The target was a polyhydroxyalkanoic acid system protein from Hyphomicrobiales.

Target sequence: MAETVTVNVPNKHTKLEARRRIEDGFGTVQEQIAGKGVQVDQMWSGDRLDFKAGAMGQNITGHLIVRDDDIHIEVDLPWILAKLSGGIKEKLTKGTQLLLDKK

Starting minibinder sequence: EEEEEEEELEGFSEEELEEILEIELAEALLAVVISMIGVMIAFFFAPGGNNGSYVVKKYLKIFKKDLDPFEKVKKKLKKLKKKLN

Computed backbone of the complex, before any changes:
Amino acid sequence: MAETVTVNVPNKHTKLEARRRIEDGFGTVQEQIAGKGVQVDQMWSGDRLDFKAGAMGQNITGHLIVRDDDIHIEVDLPWILAKLSGGIKEKLTKGTQLLLDKK
Amino acid sequence: EEEEEEEELEGFSEEELEEILEIELAEALLAVVISMIGVMIAFFFAPGGNNGSYVVKKYLKIFKKDLDPFEKVKKKLKKLKKKLN
């Protein structure tokens, strides 16, 4: 049984501006992981971005969808990590909530 | 409950240690991915959408801290795989 972690983030930007910000964030992350043995790939298909992070034979995949009112983010959990899904979901949810509560 | 059967092994065989490190690597990589999403969200809310924002810098610091456990597990697994070859 496969599990996913989902997060929805409010979107007050145009889809174009939202995409620009998402791409800038991925670019910054890729600069920080350069030479550390993590491969991050992304591919846009319209309003959908598919991503993959891989290291030493392990892969974490996911996608996000840019909508007018929100950004929908899903991270796919490999079976081996399904037992940790509750704690991981809480960590990601708390991070998003803290950003939202800033304003 | 099903997650416990792997932990019942008595000795530290090299194969068992490799399996443990592979799980730890997967956990560390997932933590890196979650922090990566945090950085993306920070860019999304940053004023002007640039990396000079305080929010972006704060989340980059968290991301960098999540890389430390990943690097440690990677080194251990690499050493072990070298010995097994």

All structures and outcomes described here were computed, and none has been confirmed by experiment.

The first variant carried A46S, in the loop after the binder's second helix, where Ala46 made a backbone hydrogen bond to target Arg21. Predicted affinity held steady, and the starting design remained the parent, the best design so far. Serine kept the bond, which did not involve the side chain.

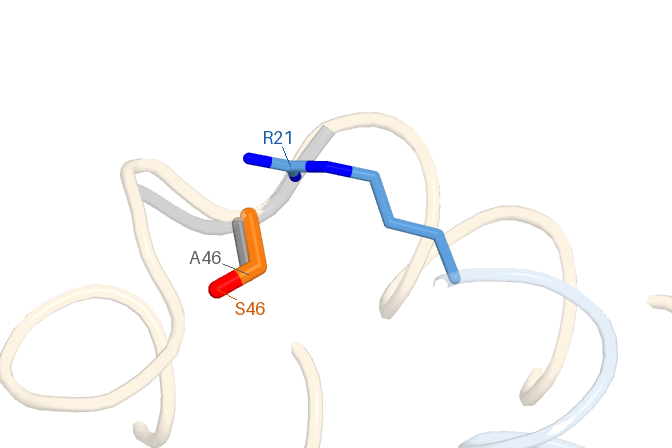
A46S beside target Arg21, with the old side chain in gray, the new one in orange and the target in blue. These views use one predicted model apiece and draw its polar contacts as dashes; a bond that most other predictions lack is treated as absent in the text.

F44V replaced a ring in the second helix that touched target Val9, Asn11, His13, Ala18, Arg21 and Ile71, while its backbone hydrogen-bonded to His13 and Arg21. This variant was expected to be a stronger binder and became the parent. Valine kept both bonds and lay against target Ile22 and Ile71, and binder Ile37 now reached target Phe51. The smaller side chain may have let the helix settle more comfortably.

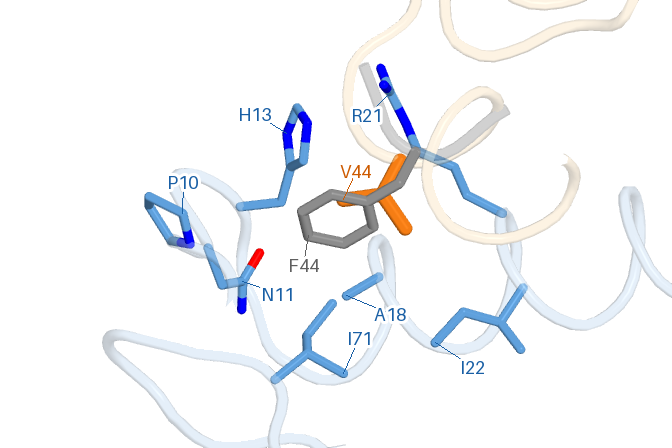
F44V among target His13, Ala18, Arg21, Ile22 and Ile71.

I37A, V44A, L67I and F70D came together. Binder Ile37 had touched target Phe51 and Ile73, and Val44 the target's Ile22 and Ile71. In the third helix, Leu67 had met target Ile33 and Lys36, and Phe70 the target's Val38 and Ala55. Predicted affinity fell sharply, and the set was discarded. No reliable complex emerged. Shrinking two hydrophobic side chains and putting a charge against a nonpolar patch could each have contributed.

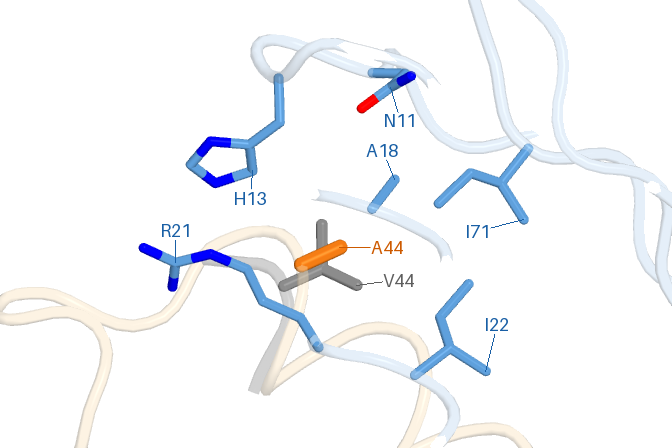
V44A near target His13, Arg21, Ile22 and Ile71.

A28S changed a second-helix alanine with no consistent target contact. Binding was predicted to stay about the same, and the parent stood. Serine made no steady contact either, although a few contacts shifted elsewhere.

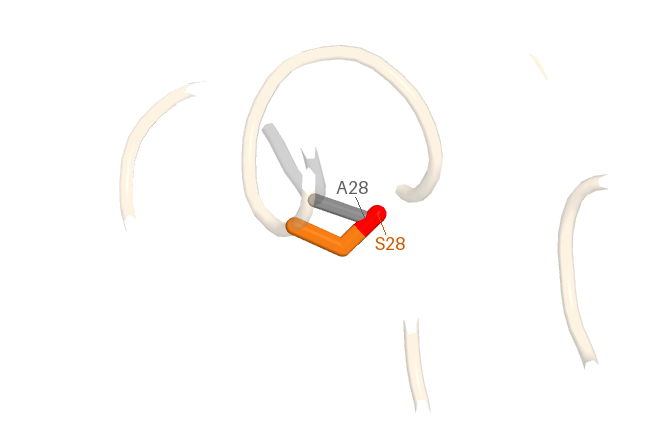
A28S, with no target residue close enough to be drawn.

The next variant combined E1S, A26Q, M40I and A46S. Binder Glu1 had no steady partner, Ala26 touched target Leu81, Met40 rested on target Gly25 and Phe26, and Ala46 bonded to target Arg21. The set was predicted to improve binding, and all four replacements were carried forward. Gln26 hydrogen-bonded to target Gln58 and touched Pro78, while Ile40 added target Ile22 to its contacts. Ser1 remained free and Ser46 kept the backbone bond. Positions 26 and 40 were plausible sources of the gain, but neither was isolated.

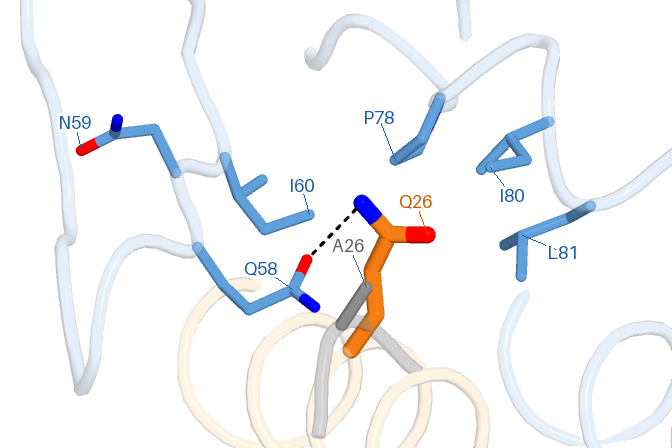
A26Q near target Gln58, Pro78 and Leu81.

I41L swapped isomers at a second-helix position that touched target Val9 and Ile73. Predicted affinity barely moved, so the parent was kept. Leucine reached the same two residues, suggesting that this hydrophobic spot accepted either shape.

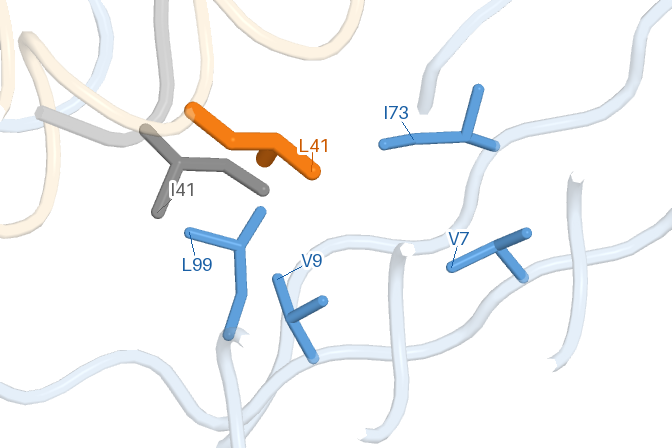
I41L beside target Val9 and Ile73.

M36Q, F43M, E71M and K74L followed. Binder Met36 had lain among target Phe26, Val29, Val40 and Phe51, and Phe43 along target Asp24, Gly25 and Thr28. Binder Glu71 had formed a salt bridge with target Lys36, while Lys74 bonded to that residue's backbone and touched Met56. The variant was expected to bind about as well as the parent and was not adopted. Gln36 kept only Phe26 and Val29, and Met43 traded Thr28 for packing on Arg21. Met71 still touched Lys36, and Leu74 met target Gly37 and Met56. The lost polar links were apparently dispensable, or were offset by new packing.

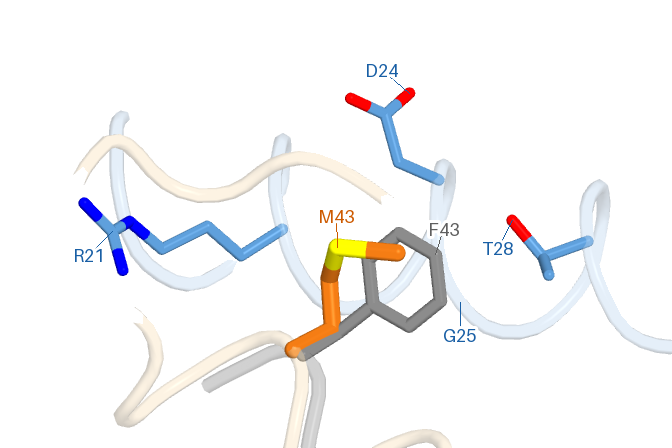
F43M beside target Arg21, Asp24, Gly25 and Thr28.

Another variant joined F43L, G49E, F63V and F70W. Binder Phe43 had covered target Asp24, Gly25 and Thr28, and loop residue Gly49 had grazed target Arg20, Arg21 and Asp24. Binder Phe63 had leaned on target Val29, Gln32 and Ile33, and Phe70 on target Val38 and Ala55. These replacements were predicted to impair binding severely and were dropped. The binder could not be placed with confidence. Resizing three interface rings may have spoiled the fit, and losing glycine may have strained the loop.

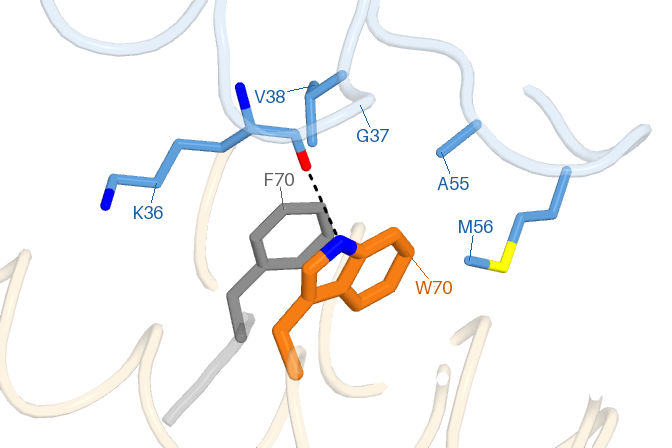
F70W near target Lys36, Val38, Ala55 and Met56.

V39T, F43R, K64N and L67I were tried next. Binder Val39 had touched target Val29, and Phe43 had added to its packing a backbone bond to target Arg21. Binder Lys64 had hydrogen-bonded to target Gln32, and Leu67 had met target Ile33 and Lys36. The result was expected to be a much weaker binder, leaving the parent in place. Thr39 and Asn64 kept their partners, but Ile67 lost Ile33. Arg43 bonded to target Thr28 and lost the link to Arg21, perhaps because two nearby positive charges repelled. No single replacement could be blamed.

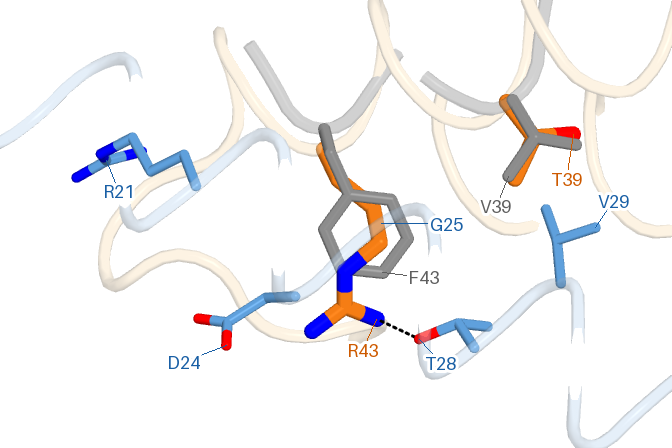
F43R and V39T near target Arg21, Gly25, Thr28 and Val29.

I40V shortened the binder side chain resting on target Ile22, Gly25 and Phe26. Predicted affinity was essentially unchanged, and isoleucine stayed. Valine reached all three residues, so the extra carbon seemed unnecessary.

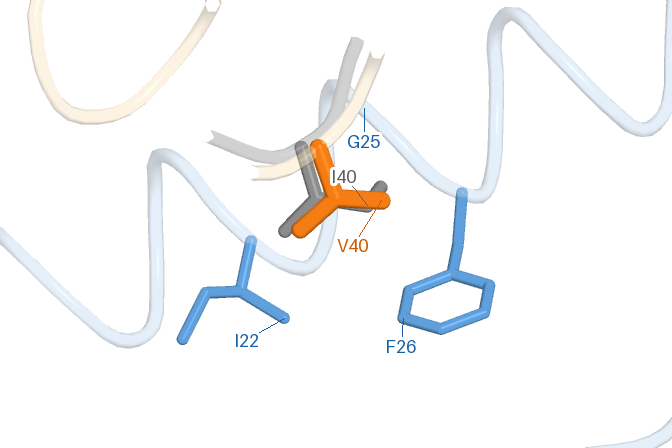
I40V against target Ile22, Gly25 and Phe26.

L29Y altered a second-helix leucine nestled among target Ala53, Gly54, Ala55, Gln58 and Ile60. On its own, it was predicted to impair binding greatly, and it was rejected. No dependable binding arrangement was found. With small residues lining this patch, leucine probably sat close to the target's backbone, leaving little room for a rigid ring with a polar tip.

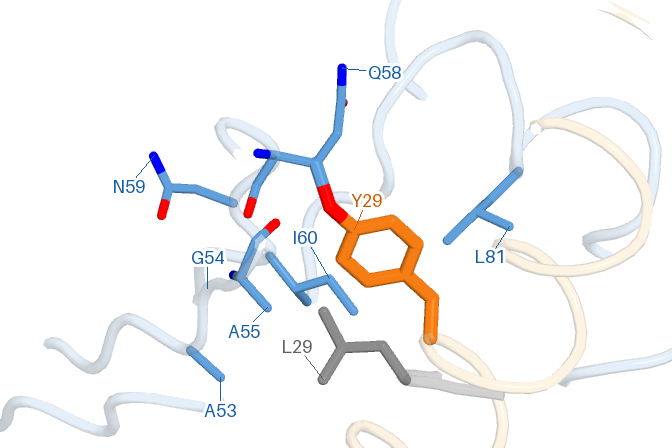
L29Y near target Ala53, Gly54, Ala55, Gln58 and Ile60.

P69Q replaced a third-helix proline that had no steady contact with the target. Predicted affinity rose, and this variant became the parent. Glutamine had no steady partner either, but binder Leu67 gained a contact with target Gln32. Proline cannot donate a backbone hydrogen bond, so removing it may have steadied a helix that carried several interface residues.

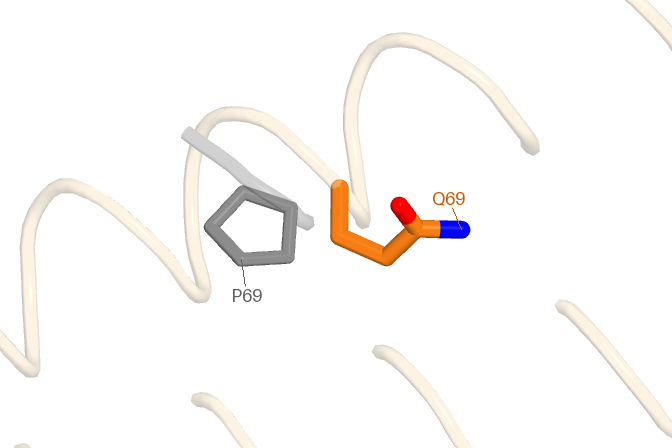
P69Q, with no target residue near enough to be shown.

I41L returned alongside F45Q, E71Q and K74M. Binder Ile41 had touched target Val9 and Ile73, and Phe45 the target's Val9 and Pro10. Binder Glu71 and Lys74 had made their polar links to target Lys36. The variant was expected to be a stronger binder and took over as the parent, with all four replacements. Leu41 kept its contacts, and Gln45 hydrogen-bonded to the backbone of Pro10. Gln71 touched Lys36 without a salt bridge, and Met74 lay on target Gly37 and Met56. Farther away, binder Glu16 and Glu19 reached target Ile88. Because I41L alone had changed little, the other replacements probably mattered, though their shares could not be separated.

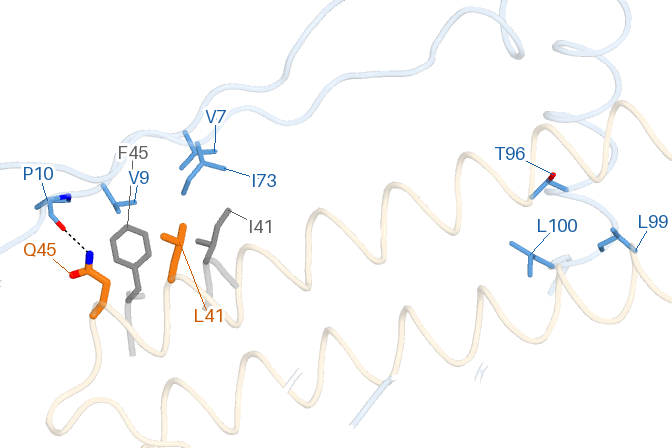
I41L and F45Q near target Val9, Pro10 and Ile73.

E27A removed a second-helix glutamate that only brushed target Leu92. Binding was predicted to be much the same, and the parent was retained. Alanine made no steady contact, as fitted a position at the margin of the interface.

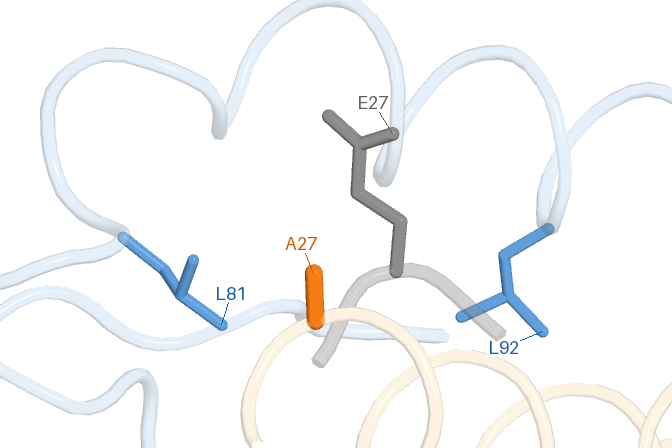
E27A near target Leu81 and Leu92.

Q26E, L29K, L60Y and F70Y formed the next set. Binder Gln26 had touched target Gln58 and Pro78, and Leu29 the target's Ala53, Ala55, Gln58 and Ile60. Binder Leu60 had rested on target Thr28, and Phe70 on target Val38 and Ala55. Predicted affinity fell steeply, and none was kept. Glu26 moved to target Ile80 and Leu81, and Tyr60 gained a hydrogen bond to target Gln32. Lys29 bonded to the Gln58 backbone but lost both alanines, and Tyr70 also lost Ala55. A charge in the leucine's nonpolar seat was a likely cost, though it was not tested alone.

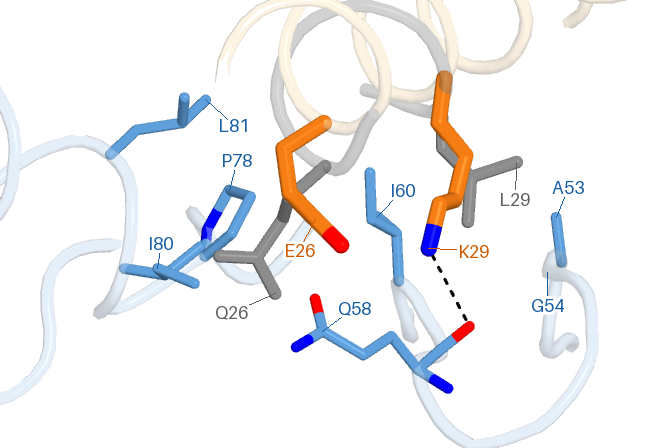
L29K and Q26E near target Ala53, Gln58, Ile60, Ile80 and Leu81.

E24S, Q26R, V33R and K81R were then combined. Binder Glu24 had skimmed target Leu92, and Gln26 had met target Gln58 and Pro78. Binder Val33 had sat against target Ile60 and Val75, and Lys81 against target Met56. This variant was expected to be a far weaker binder and was set aside. Arg33 kept only Ile60, while the other three new residues hardly touched the target. Forcing a long, charged side chain into valine's hydrophobic site seemed the likeliest problem.

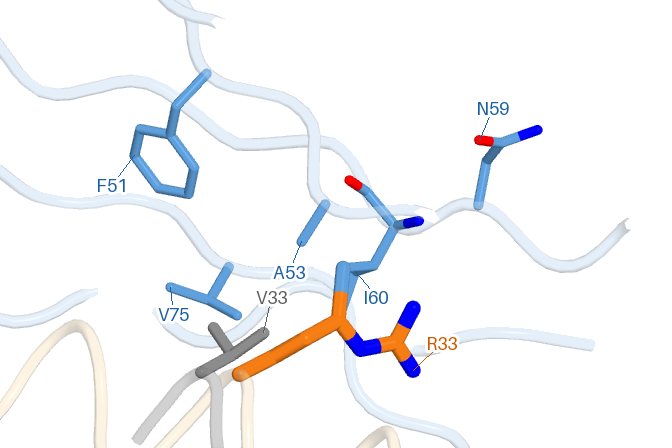
V33R near target Phe51, Ile60 and Val75.

I37L changed the binder residue lying on target Phe51 and Ile73. Predicted affinity stayed level, so the parent remained. Leucine preserved both contacts, suggesting that hydrophobic bulk mattered more here than branching.

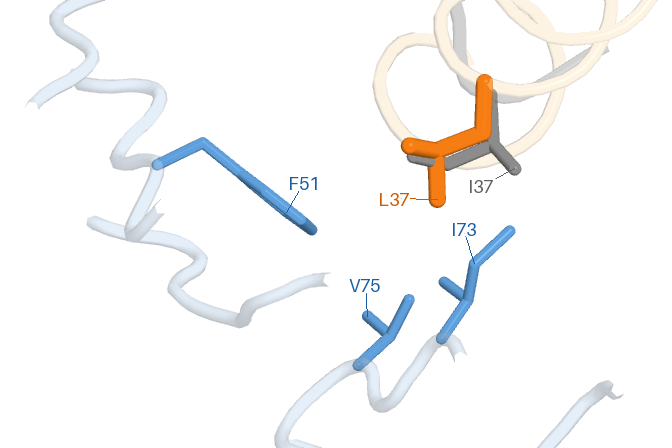
I37L beside target Phe51, Ile73 and Val75.

E5M, Q26A, F43Y and K76I came as a group. Binder Glu5 and Lys76 had no steady partners, Gln26 met target Gln58 and Pro78, and Phe43 covered target Asp24, Gly25 and Thr28. The group was predicted neither to improve nor to impair binding appreciably, and was not carried forward. Tyr43 kept the ring's contacts and added a hydrogen bond to Thr28, while Ala26 returned to target Leu81. Met5 stayed free, and Ile76 grazed target Leu99. Glutamine at position 26 thus appeared not to be essential.

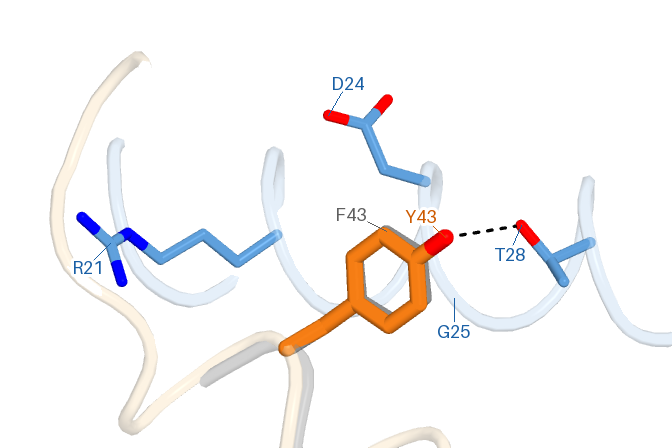
F43Y beside target Arg21, Asp24, Gly25 and Thr28.

E8N, E16Y, I20V and E24K altered the binder's amino-terminal portion. Binder Glu8 had no steady partner, and Glu16 touched target Ile88 and formed a salt bridge with Lys91. Binder Ile20 met target Ile88 and Leu92, which Glu24 also brushed. Predicted affinity was about the same, and the parent stood. None of the new residues held a steady contact, so this patch probably contributed little.

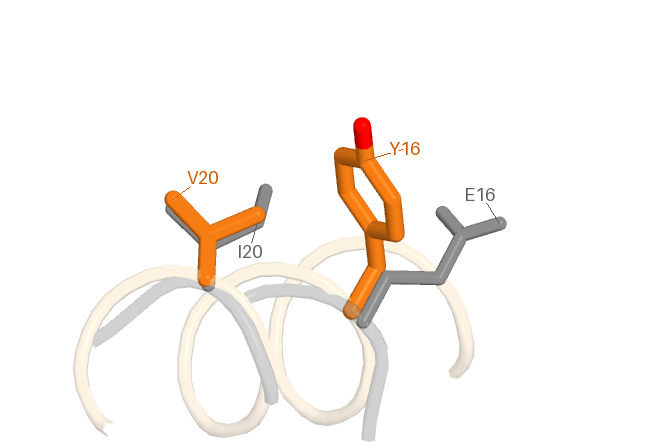
I20V and E16Y, with the old binder laid onto the new pose and no target residue close enough to be drawn.

The best design overall was the parent that arose from I41L, F45Q, E71Q and K74M. It also carried E1S, A26Q, M40I, F44V, A46S and P69Q, and was expected to be a much stronger binder than the starting design.

Final sequence: SEEEEEEELEGFSEEELEEILEIELQEALLAVVISMIGVILAFVQSPGGNNGSYVVKKYLKIFKKDLDQFQKVMKKLKKLKKKLN

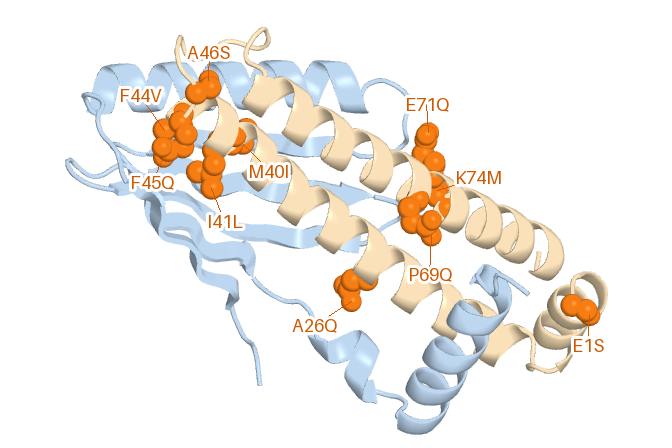
The whole final complex, with the target in pale blue, the binder in pale orange and the side chains that differ from the start as orange spheres.

The predictions favored a binder whose second helix laid a row of mostly aliphatic side chains along the target. Leucine suited position 29, on target Ala53, Ala55 and Ile60, and valine suited 33, on target Ile60 and Val75. Either leucine or isoleucine served at 37 and 41, over target Phe51, Ile73 and Val9, and isoleucine or valine at 40, against target Gly25 and Phe26. Valine was preferred to phenylalanine at 44. Around it, backbone hydrogen bonds held target His13 and Arg21, and binder Gln45 reached target Pro10. Position 43 accepted phenylalanine and, in combinations, tyrosine or methionine.

The third helix supplied a second hydrophobic row, with binder Phe63, Leu67 and Phe70 over target Val29, Ile33 and Val38. It fared better with glutamine than proline at 69, and the salt bridges to target Lys36 and Lys91 appeared optional. The clearest thing to avoid was tyrosine at 29. On the less certain evidence of combined replacements, the predictions also disfavored charges at binder positions 29, 33, 43 and 70, and shrinking several hydrophobic anchors at once.